# Designing a nanobody against a phage gp6-like head-tail connector protein

The target was a phage gp6-like head-tail connector protein from Lacticaseibacillus saniviri.

Target sequence: MHITHSGEDEYLQDLLDQAQKAVGEITGDTVEGETLPPEFQELIFERARYAYNDQLEFFNENFRDALLSRALQNYKPGGDTDE

Starting nanobody, numbered sequentially along the chain: EVQLVESGGGTVQPGGSLRLSCEVSGTIFFILTMGWDRQAPGKQRELVATINFVGRTKYADSVKGRFAISRDKDKNTVYLEMNNLKPEDTAVYYCDVSYSKIFGSTIRHSWGQGTQVTVSS

Predicted complex (target, then binder):
Amino acid sequence: MHITHSGEDEYLQDLLDQAQKAVGEITGDTVEGETLPPEFQELIFERARYAYNDQLEFFNENFRDALLSRALQNYKPGGDTDE
Amino acid sequence: EVQLVESGGGTVQPGGSLRLSCEVSGTIFFILTMGWDRQAPGKQRELVATINFVGRTKYADSVKGRFAISRDKDKNTVYLEMNNLKPEDTAVYYCDVSYSKIFGSTIRHSWGQGTQVTVSS
Repeated sequence: MHITHSGEDEYLQDLLDQAQKAVGEITGDTVEGETLPPEFQELIFERARYAYNDQLEFFNENFRDALLSRALQNYKPGGDTDE
Repeated sequence: EVQLVESGGGTVQPGGSLRLSCEVSGTIFFILTMGWDRQAPGKQRELVATINFVGRTKYADSVKGRFAISRDKDKNTVYLEMNNLKPEDTAVYYCDVSYSKIFGSTIRHSWGQGTQVTVSS
């Protein structure tokens, strides 16, 4: 059998993995169990889309308010527990 | 595990049109690419069209200009609009998706049960 799907699926998966890490470091979002906040998911897809289109340098500027809003929503006074 | 629900197949005359739909549902997953394959009797299965989550499309040469793939932005539904249908388009059409579980490294692939498209006078 030849190619049955886009040969880019592994590349697309890598972009999503990179986006999850980068966005999560900014917003403080984490993945727990089987759910993902919709706003976090949208930012992940948008970052991956920007990277795919070779426009990644514009992502933070264009999504600054959304990234900051998530970070503020996830802020915990006293920070994370280091135990 | 995902479930695929296909619709839109049928019988049409040459030059006619059909619209296939496939809705993907299940547990949490990220859809990477959605698309359609087809298999005519005695032929190998062939890729017809794909669309990925960034909107990039691909088409088999035999359907370019006649078929259009699209997806619903807020639903995991893919559509294939088939225009100017020809007898050689007669086949079973399969919905075809690749996806990953939330941040998994394993890419998974699922196919529908297929829907018959018949183009005959």

All structures and outcomes below came from modelling, not measurement, and remain unverified predictions.

## 1. I28Q and N52M

Nanobody I28, in CDR1, rested against target E34, and N52, in CDR2, against target L12. Replacing both left predicted binding essentially unchanged, so the starting design remained the current lead. Q28 added a hydrogen bond to the E34 backbone, and M52 reached target E8 as well as L12, but these extra contacts brought no net benefit.

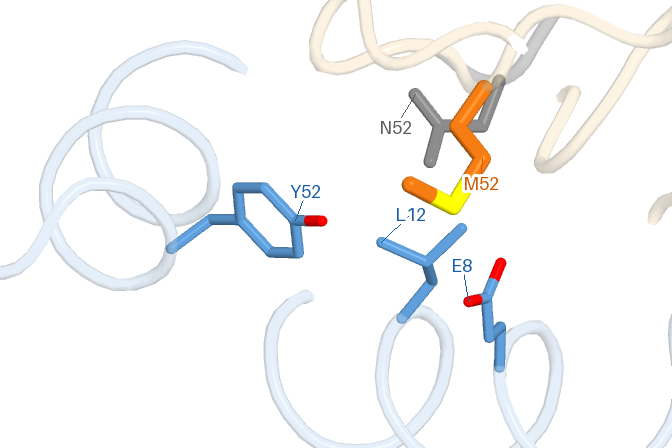
N52M near target E8, L12 and Y52, with the old side chain gray, the new one orange and target residues blue. Only one of the repeated predictions is pictured each time, with dashes for its possible hydrogen bonds; the text goes by what most predictions agree on, which may be fewer bonds.

## 2. F29W and G104D

F29, in CDR1, had no stable contact, while G104, in CDR3, grazed target Q13 and D17. The mutant was a better predicted binder and became the current lead. The W29 backbone hydrogen-bonded to target Q41, and nanobody S105 to D17, although I28 left target E34. D104 itself held no lasting contact. Repositioned loops may explain the gain, but neither substitution could be credited alone.

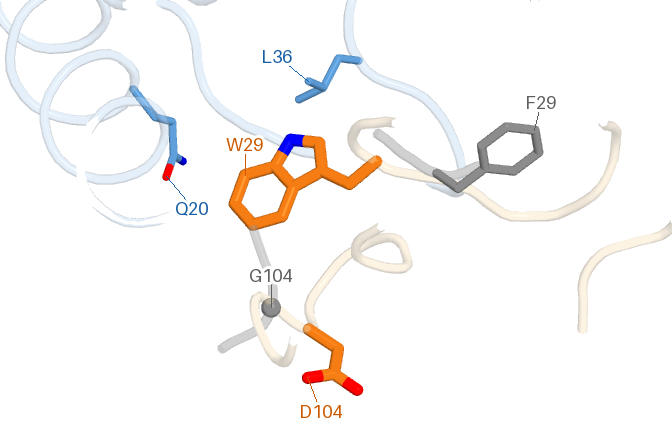
F29W and G104D with target Q20 and L36.

## 3. H109R

H109, in CDR3, only brushed target H5. Arginine here was predicted to strengthen binding and was carried forward. R109 formed no stable contact in this mutant, so the contacts did not explain the improvement.

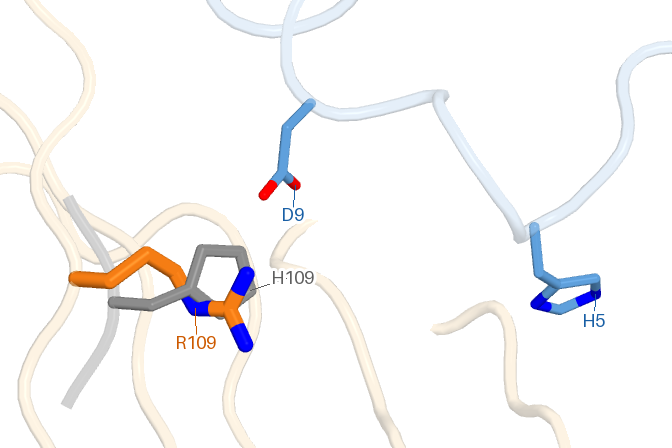
H109R with target H5 and D9.

## 4. R56M, S100L and D104F

In CDR2, R56 formed a salt bridge with target E8 and both hydrogen-bonded to and lay against target Y52. In CDR3, S100 hydrogen-bonded to target Q13, and D104 grazed Q13 and Q20. Together, the substitutions were predicted to weaken binding greatly and were discarded.

The nanobody shifted, with M56 on Y52, L100 on Q13, and F104 on target D17 and K21. Nanobody F30 lost target Q20, Q41 and I44. Methionine and leucine cannot make the polar bonds they replaced, which plausibly contributed.

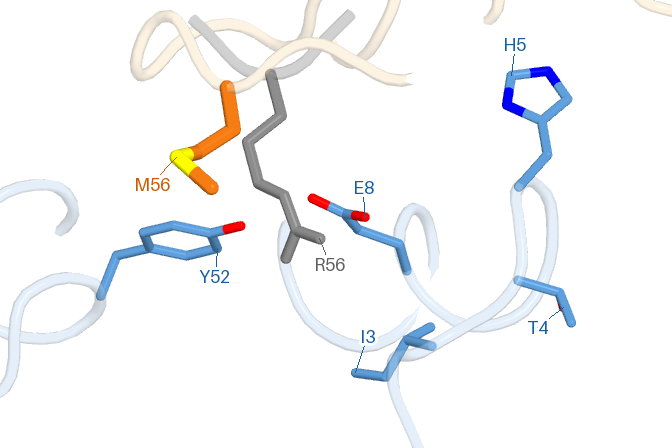
R56M with target I3, T4, H5, E8 and Y52.

## 5. S100L, D104F and T106N

S100 hydrogen-bonded to target Q13, D104 skimmed Q13 and Q20, and T106, also in CDR3, had no regular partner. This mutant was a much poorer predicted binder than the current lead.

L100 touched Q13 without the hydrogen bond, F104 again lay on target D17 and K21, and N106 found no partner. Nanobody L32 lost target Q13 and L16. Since R56 was intact, suspicion fell on the two substitutions shared with mutant 4, without distinguishing between them.

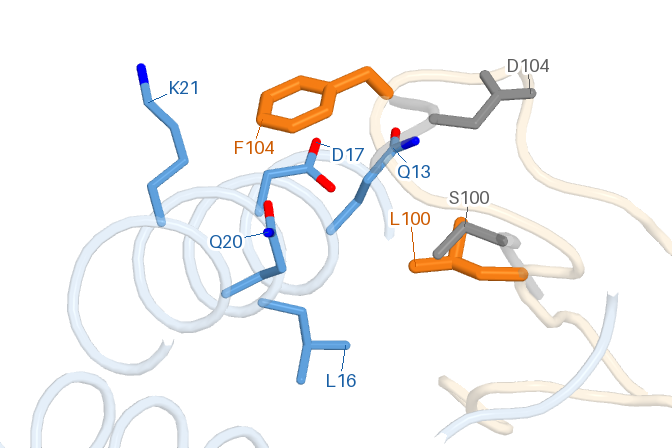
D104F and S100L with target Q13, L16, D17, Q20 and K21.

## 6. K101G

K101, in CDR3, made only glancing contact with target Q20. Removing its side chain was predicted to weaken binding, and the lead was retained. G101 had no stable contact, nanobody F30 and F103 lost contacts with Q20, and L32 lost target L16. Glycine frees the backbone, so in this sequence it may have changed how the loop presented its neighbours.

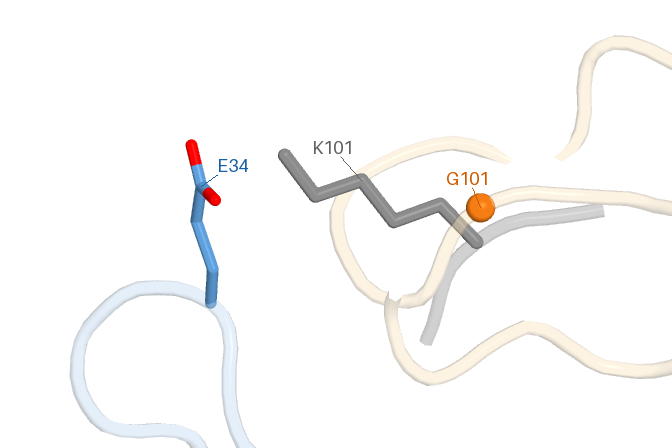
K101G with target E34.

## 7. F30R

F30, in CDR1, nestled among target L16, Q20, L36, Q41, I44 and F45. The arginine mutant was a poorer predicted binder and was set aside. R30 kept L16 but otherwise turned to polar partners, hydrogen-bonding to target Q13 and forming a salt bridge with D17. These bonds apparently could not repay the loss of a ring buried in a largely hydrophobic pocket.

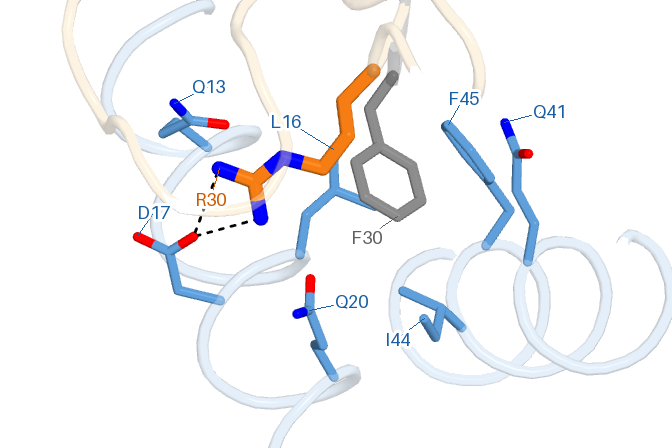
F30R with target Q13, L16, D17, Q20, Q41, I44 and F45.

## 8. F53R, R56G and S100G

F53, in CDR2, lay against target L12, L16, F45, A48 and R49, with a backbone hydrogen bond to R49. R56 engaged target E8 and Y52, and S100 bonded to Q13. Changing all three was predicted to weaken binding severely, and the mutant was dropped. No reliable binding arrangement emerged. Putting a charge into a hydrophobic site while removing two polar side chains offered several possible causes.

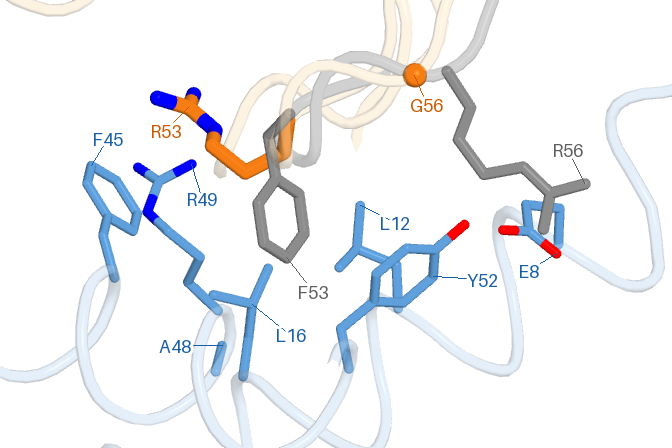
F53R and R56G with target E8, L12, L16, F45, A48, R49 and Y52.

## 9. T57P, I102R and D104I

T57, in CDR2, had no steady partner. I102, in CDR3, touched target Q20, V31, L36 and F40, and D104 grazed Q13 and Q20. The result was a poorer predicted binder, leaving the lead unchanged.

The nanobody moved: R102 hydrogen-bonded to the target G33 backbone, I104 lay on target D17 and Q20, and P57 stayed unengaged. Losing isoleucine's hydrophobic contacts was a plausible cost, though it was not tested separately.

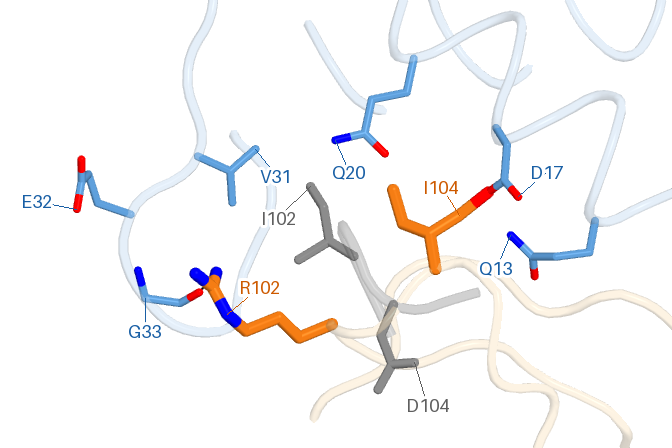
I102R and D104I with target Q13, D17, Q20, V31, E32 and G33, the old binder overlaid on the new pose.

## 10. K101G, D104F and T106N

K101 brushed target Q20, D104 skimmed Q13 and Q20, and T106 lacked a stable contact. This combination was predicted to strengthen binding, and all three substitutions entered the current lead.

F104 spread along the target helix over Q13, L16, D17 and Q20. The N106 backbone hydrogen-bonded to Q13, G101 remained unengaged, and nanobody W29 gained target L36. Unlike mutant 5, this one kept S100 and carried G101. Serine's bond, glycine's flexibility or both may have let the ring settle differently. K101G had been unfavorable alone, so its effect appeared to depend on its neighbours.

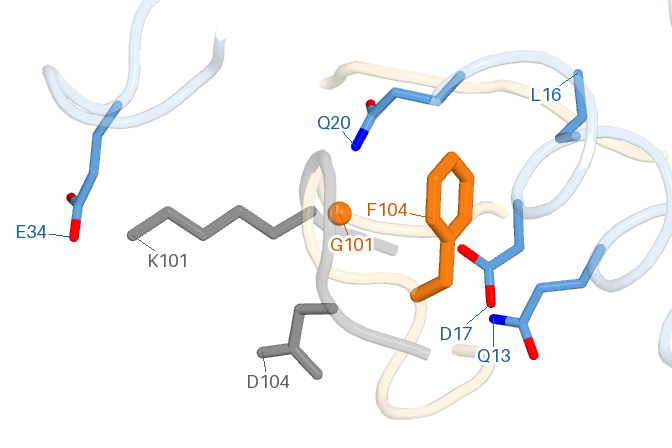
D104F and K101G with target Q13, L16, D17, Q20 and E34.

## 11. S98N, S100V and F104S

In CDR3, S98 hydrogen-bonded to target D9 and S100 to Q13, while F104 covered Q13, L16, D17 and Q20. The mutant was a far poorer predicted binder and was not kept. The model could not place it with confidence. Losing two short hydroxyl side chains and a broad ring probably left CDR3 with little grip on the helix.

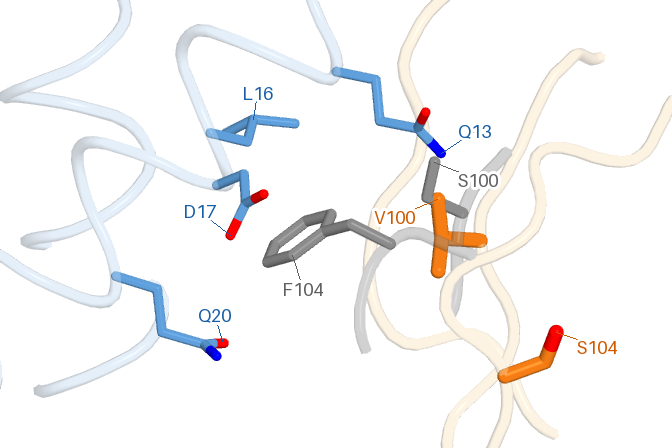
F104S and S100V with target Q13, L16, D17 and Q20, the mutant overlaid on the earlier design's pose.

## 12. L32R

L32, in CDR1, sat against target D9, L12 and Q13. This single substitution was predicted to weaken binding sharply and was rejected. No dependable complex was obtained. Although acidic D9 was nearby, a long, charged side chain probably fitted poorly where leucine had covered L12.

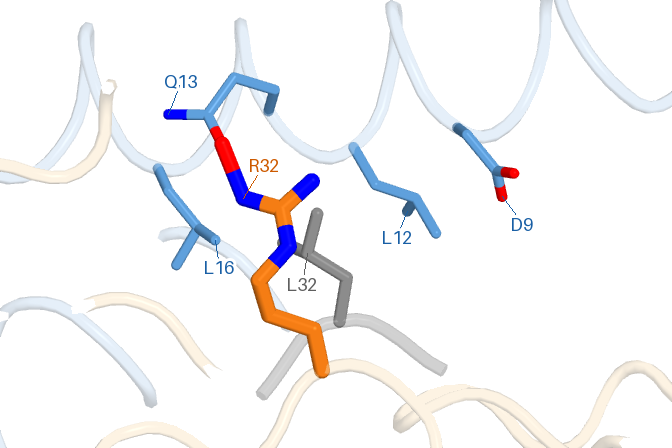
L32R with target D9, L12, Q13 and L16.

## 13. F30Y and I102F

F30 contacted target L16, L36, Q41, I44 and F45. I102 touched target V31, E34 and L36, and its backbone hydrogen-bonded to Q20. The pair made a much poorer predicted binder, so the lead stood.

Y30 kept the same partners, whereas F102 retained only E34. That suggested a ring fitted badly at position 102, although burying tyrosine's hydroxyl could also have been costly.

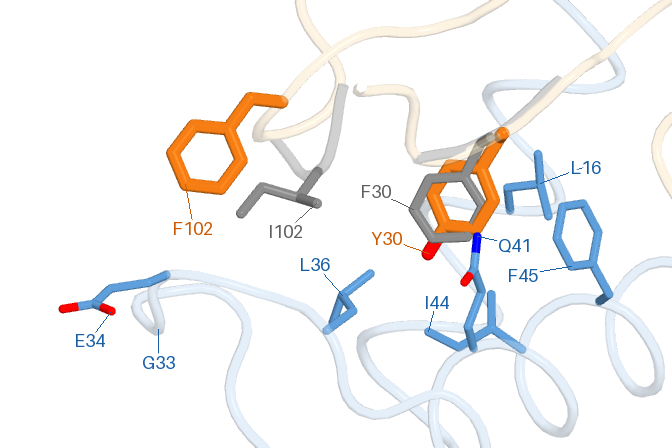
F30Y and I102F with target L16, G33, E34, L36, Q41, I44 and F45.

## 14. L32A and R56I

L32 touched target D9, L12 and Q13, and in this lead R56 rested on target Y52. Substituting both was predicted to weaken binding greatly, and neither change was kept. The mutant's placement was uncertain. Alanine may have left a gap over L12, consistent with a need for leucine's size and hydrophobicity, but R56I could have contributed too.

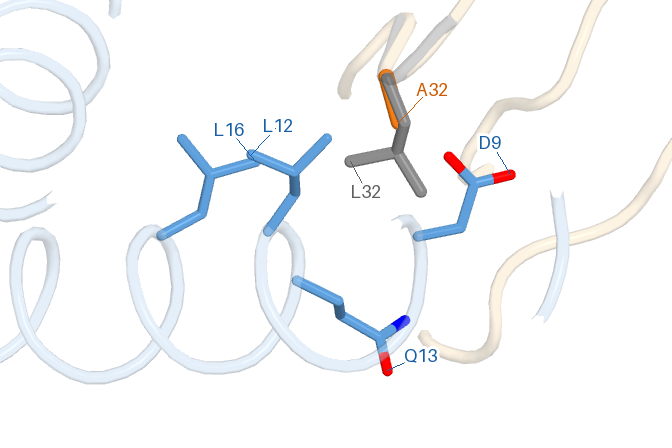
L32A with target D9, L12, Q13 and L16, the mutant overlaid on the earlier design's pose.

## 15. T33H and S98K

T33, in CDR1, lay against target H5, and both it and S98 hydrogen-bonded to target D9. A far poorer predicted binder resulted, and the lead was unchanged. The model found no convincing docking. Lysine might seem a natural partner for aspartate, but these larger side chains probably crowded a site suited to small hydroxyls.

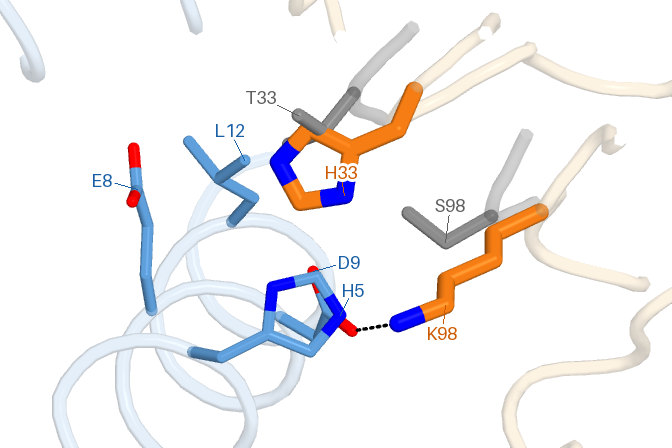
T33H and S98K with target H5, E8, D9 and L12.

## 16. F53V

F53 contacted target L12, L16, F45 and A48, and its backbone bonded to R49. Valine was predicted to weaken binding substantially and was not adopted. V53 reached only L12 and F45, the R49 bond disappeared, and nanobody I102 lost target V31 and L36. Hydrophobicity alone seemed insufficient: the site apparently needed the ring's reach.

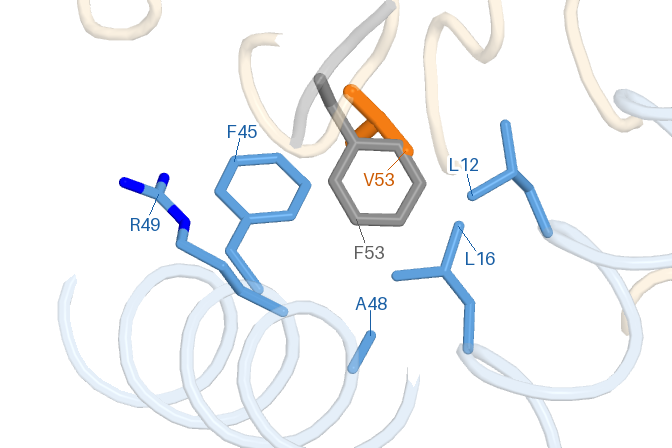
F53V with target L12, L16, F45, A48 and R49.

## 17. T33D, F53I and R109N

T33 touched target H5 and bonded to D9, F53 occupied the site between target L12 and R49, and R109 now rested on H5. This mutant was a poorer predicted binder and did not replace the lead.

D33 hydrogen-bonded to H5 and the target S6 backbone, but placed a negative charge near D9. I53, like valine, reached only L12 and F45, and N109 bonded to target H2. The new bonds may have offset some lost packing, since the decline was smaller than with F53V.

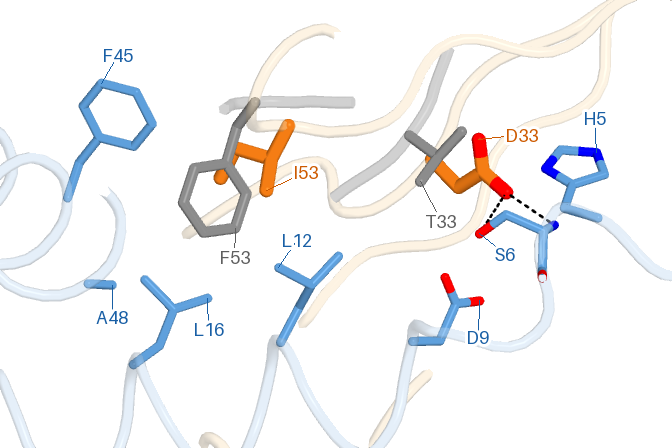
F53I and T33D with target H5, S6, D9, L12, L16, F45 and A48.

## 18. F53V and R56W

F53 touched target L12, L16, F45, A48 and R49, while R56 lay on target Y52. The two substitutions were predicted to weaken binding heavily and were discarded. V53 again held only L12 and F45, and W56 simply took over the Y52 contact. A ring at position 56 evidently did not compensate for the one removed at 53.

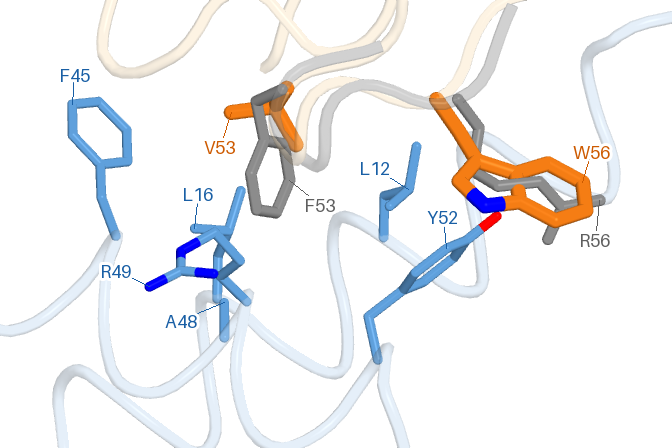
F53V and R56W with target L12, L16, F45, A48, R49 and Y52.

## 19. S98E

S98 hydrogen-bonded to target D9. With glutamate there, the nanobody was a far poorer predicted binder, and the lead was kept. No trustworthy placement was found. Glutamate likely removed a hydrogen-bond donor while pushing a longer, negatively charged side chain toward D9.

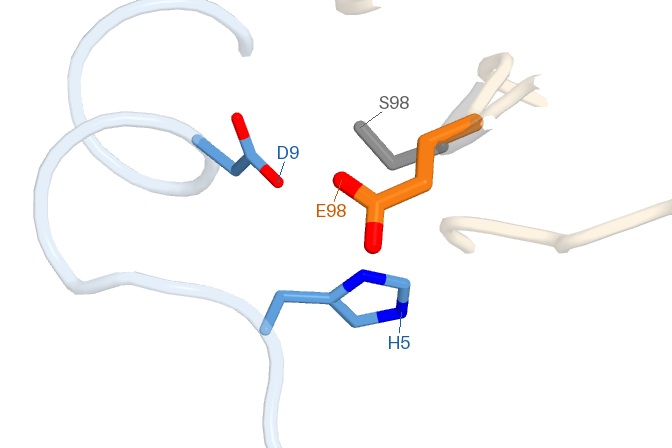
S98E with target H5 and D9.

## The final design and what the target favors

Mutant 10 was the best overall, a far better predicted binder than the start, with a confidently modelled interface. Relative to the starting nanobody, it carried F29W, K101G, G104F, T106N and H109R.

Final sequence: EVQLVESGGGTVQPGGSLRLSCEVSGTIWFILTMGWDRQAPGKQRELVATINFVGRTKYADSVKGRFAISRDKDKNTVYLEMNNLKPEDTAVYYCDVSYSGIFFSNIRRSWGQGTQVTVSS

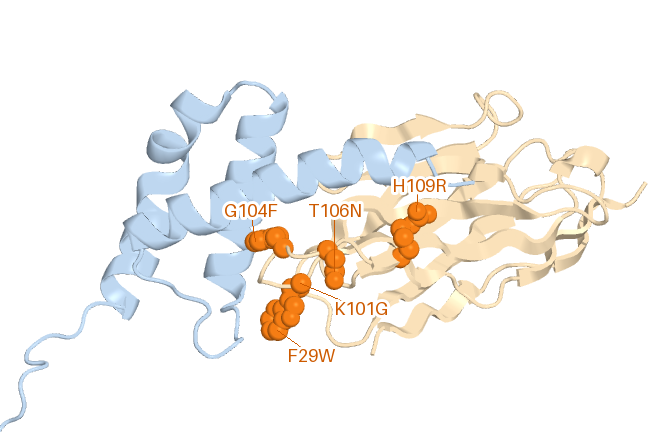
The final complex, with the target pale blue, the nanobody pale orange and side chains that differ from the start as orange spheres.

The predictions favored a hydrophobic core: nanobody F30 against target L16, L36, I44 and F45; F53 against L12, L16, F45 and A48; and L32 over L12. Arginine at 30 or 32 and valine at 53 were each unfavorable alone. Isoleucine seemed to suit position 102, beside target V31 and L36, though its replacements were only tested in combination.

Along the target helix, the predictions favored small hydroxyl side chains, with T33 and S98 bonding to D9 and S100 to Q13. Every mutant that replaced one was a poorer predicted binder, so added bulk at these positions, and especially negative charge near D9, appeared best avoided.

Around this core, the preferred design placed W29 on target T35 and L36, R56 on Y52, R109 on H5, and F104 across the helix from Q13 to Q20. That last ring was favored only in the company of S100, G101 and N106. Overall, the predictions favored extending the interface while preserving its hydrophobic core and short hydrogen-bonding side chains.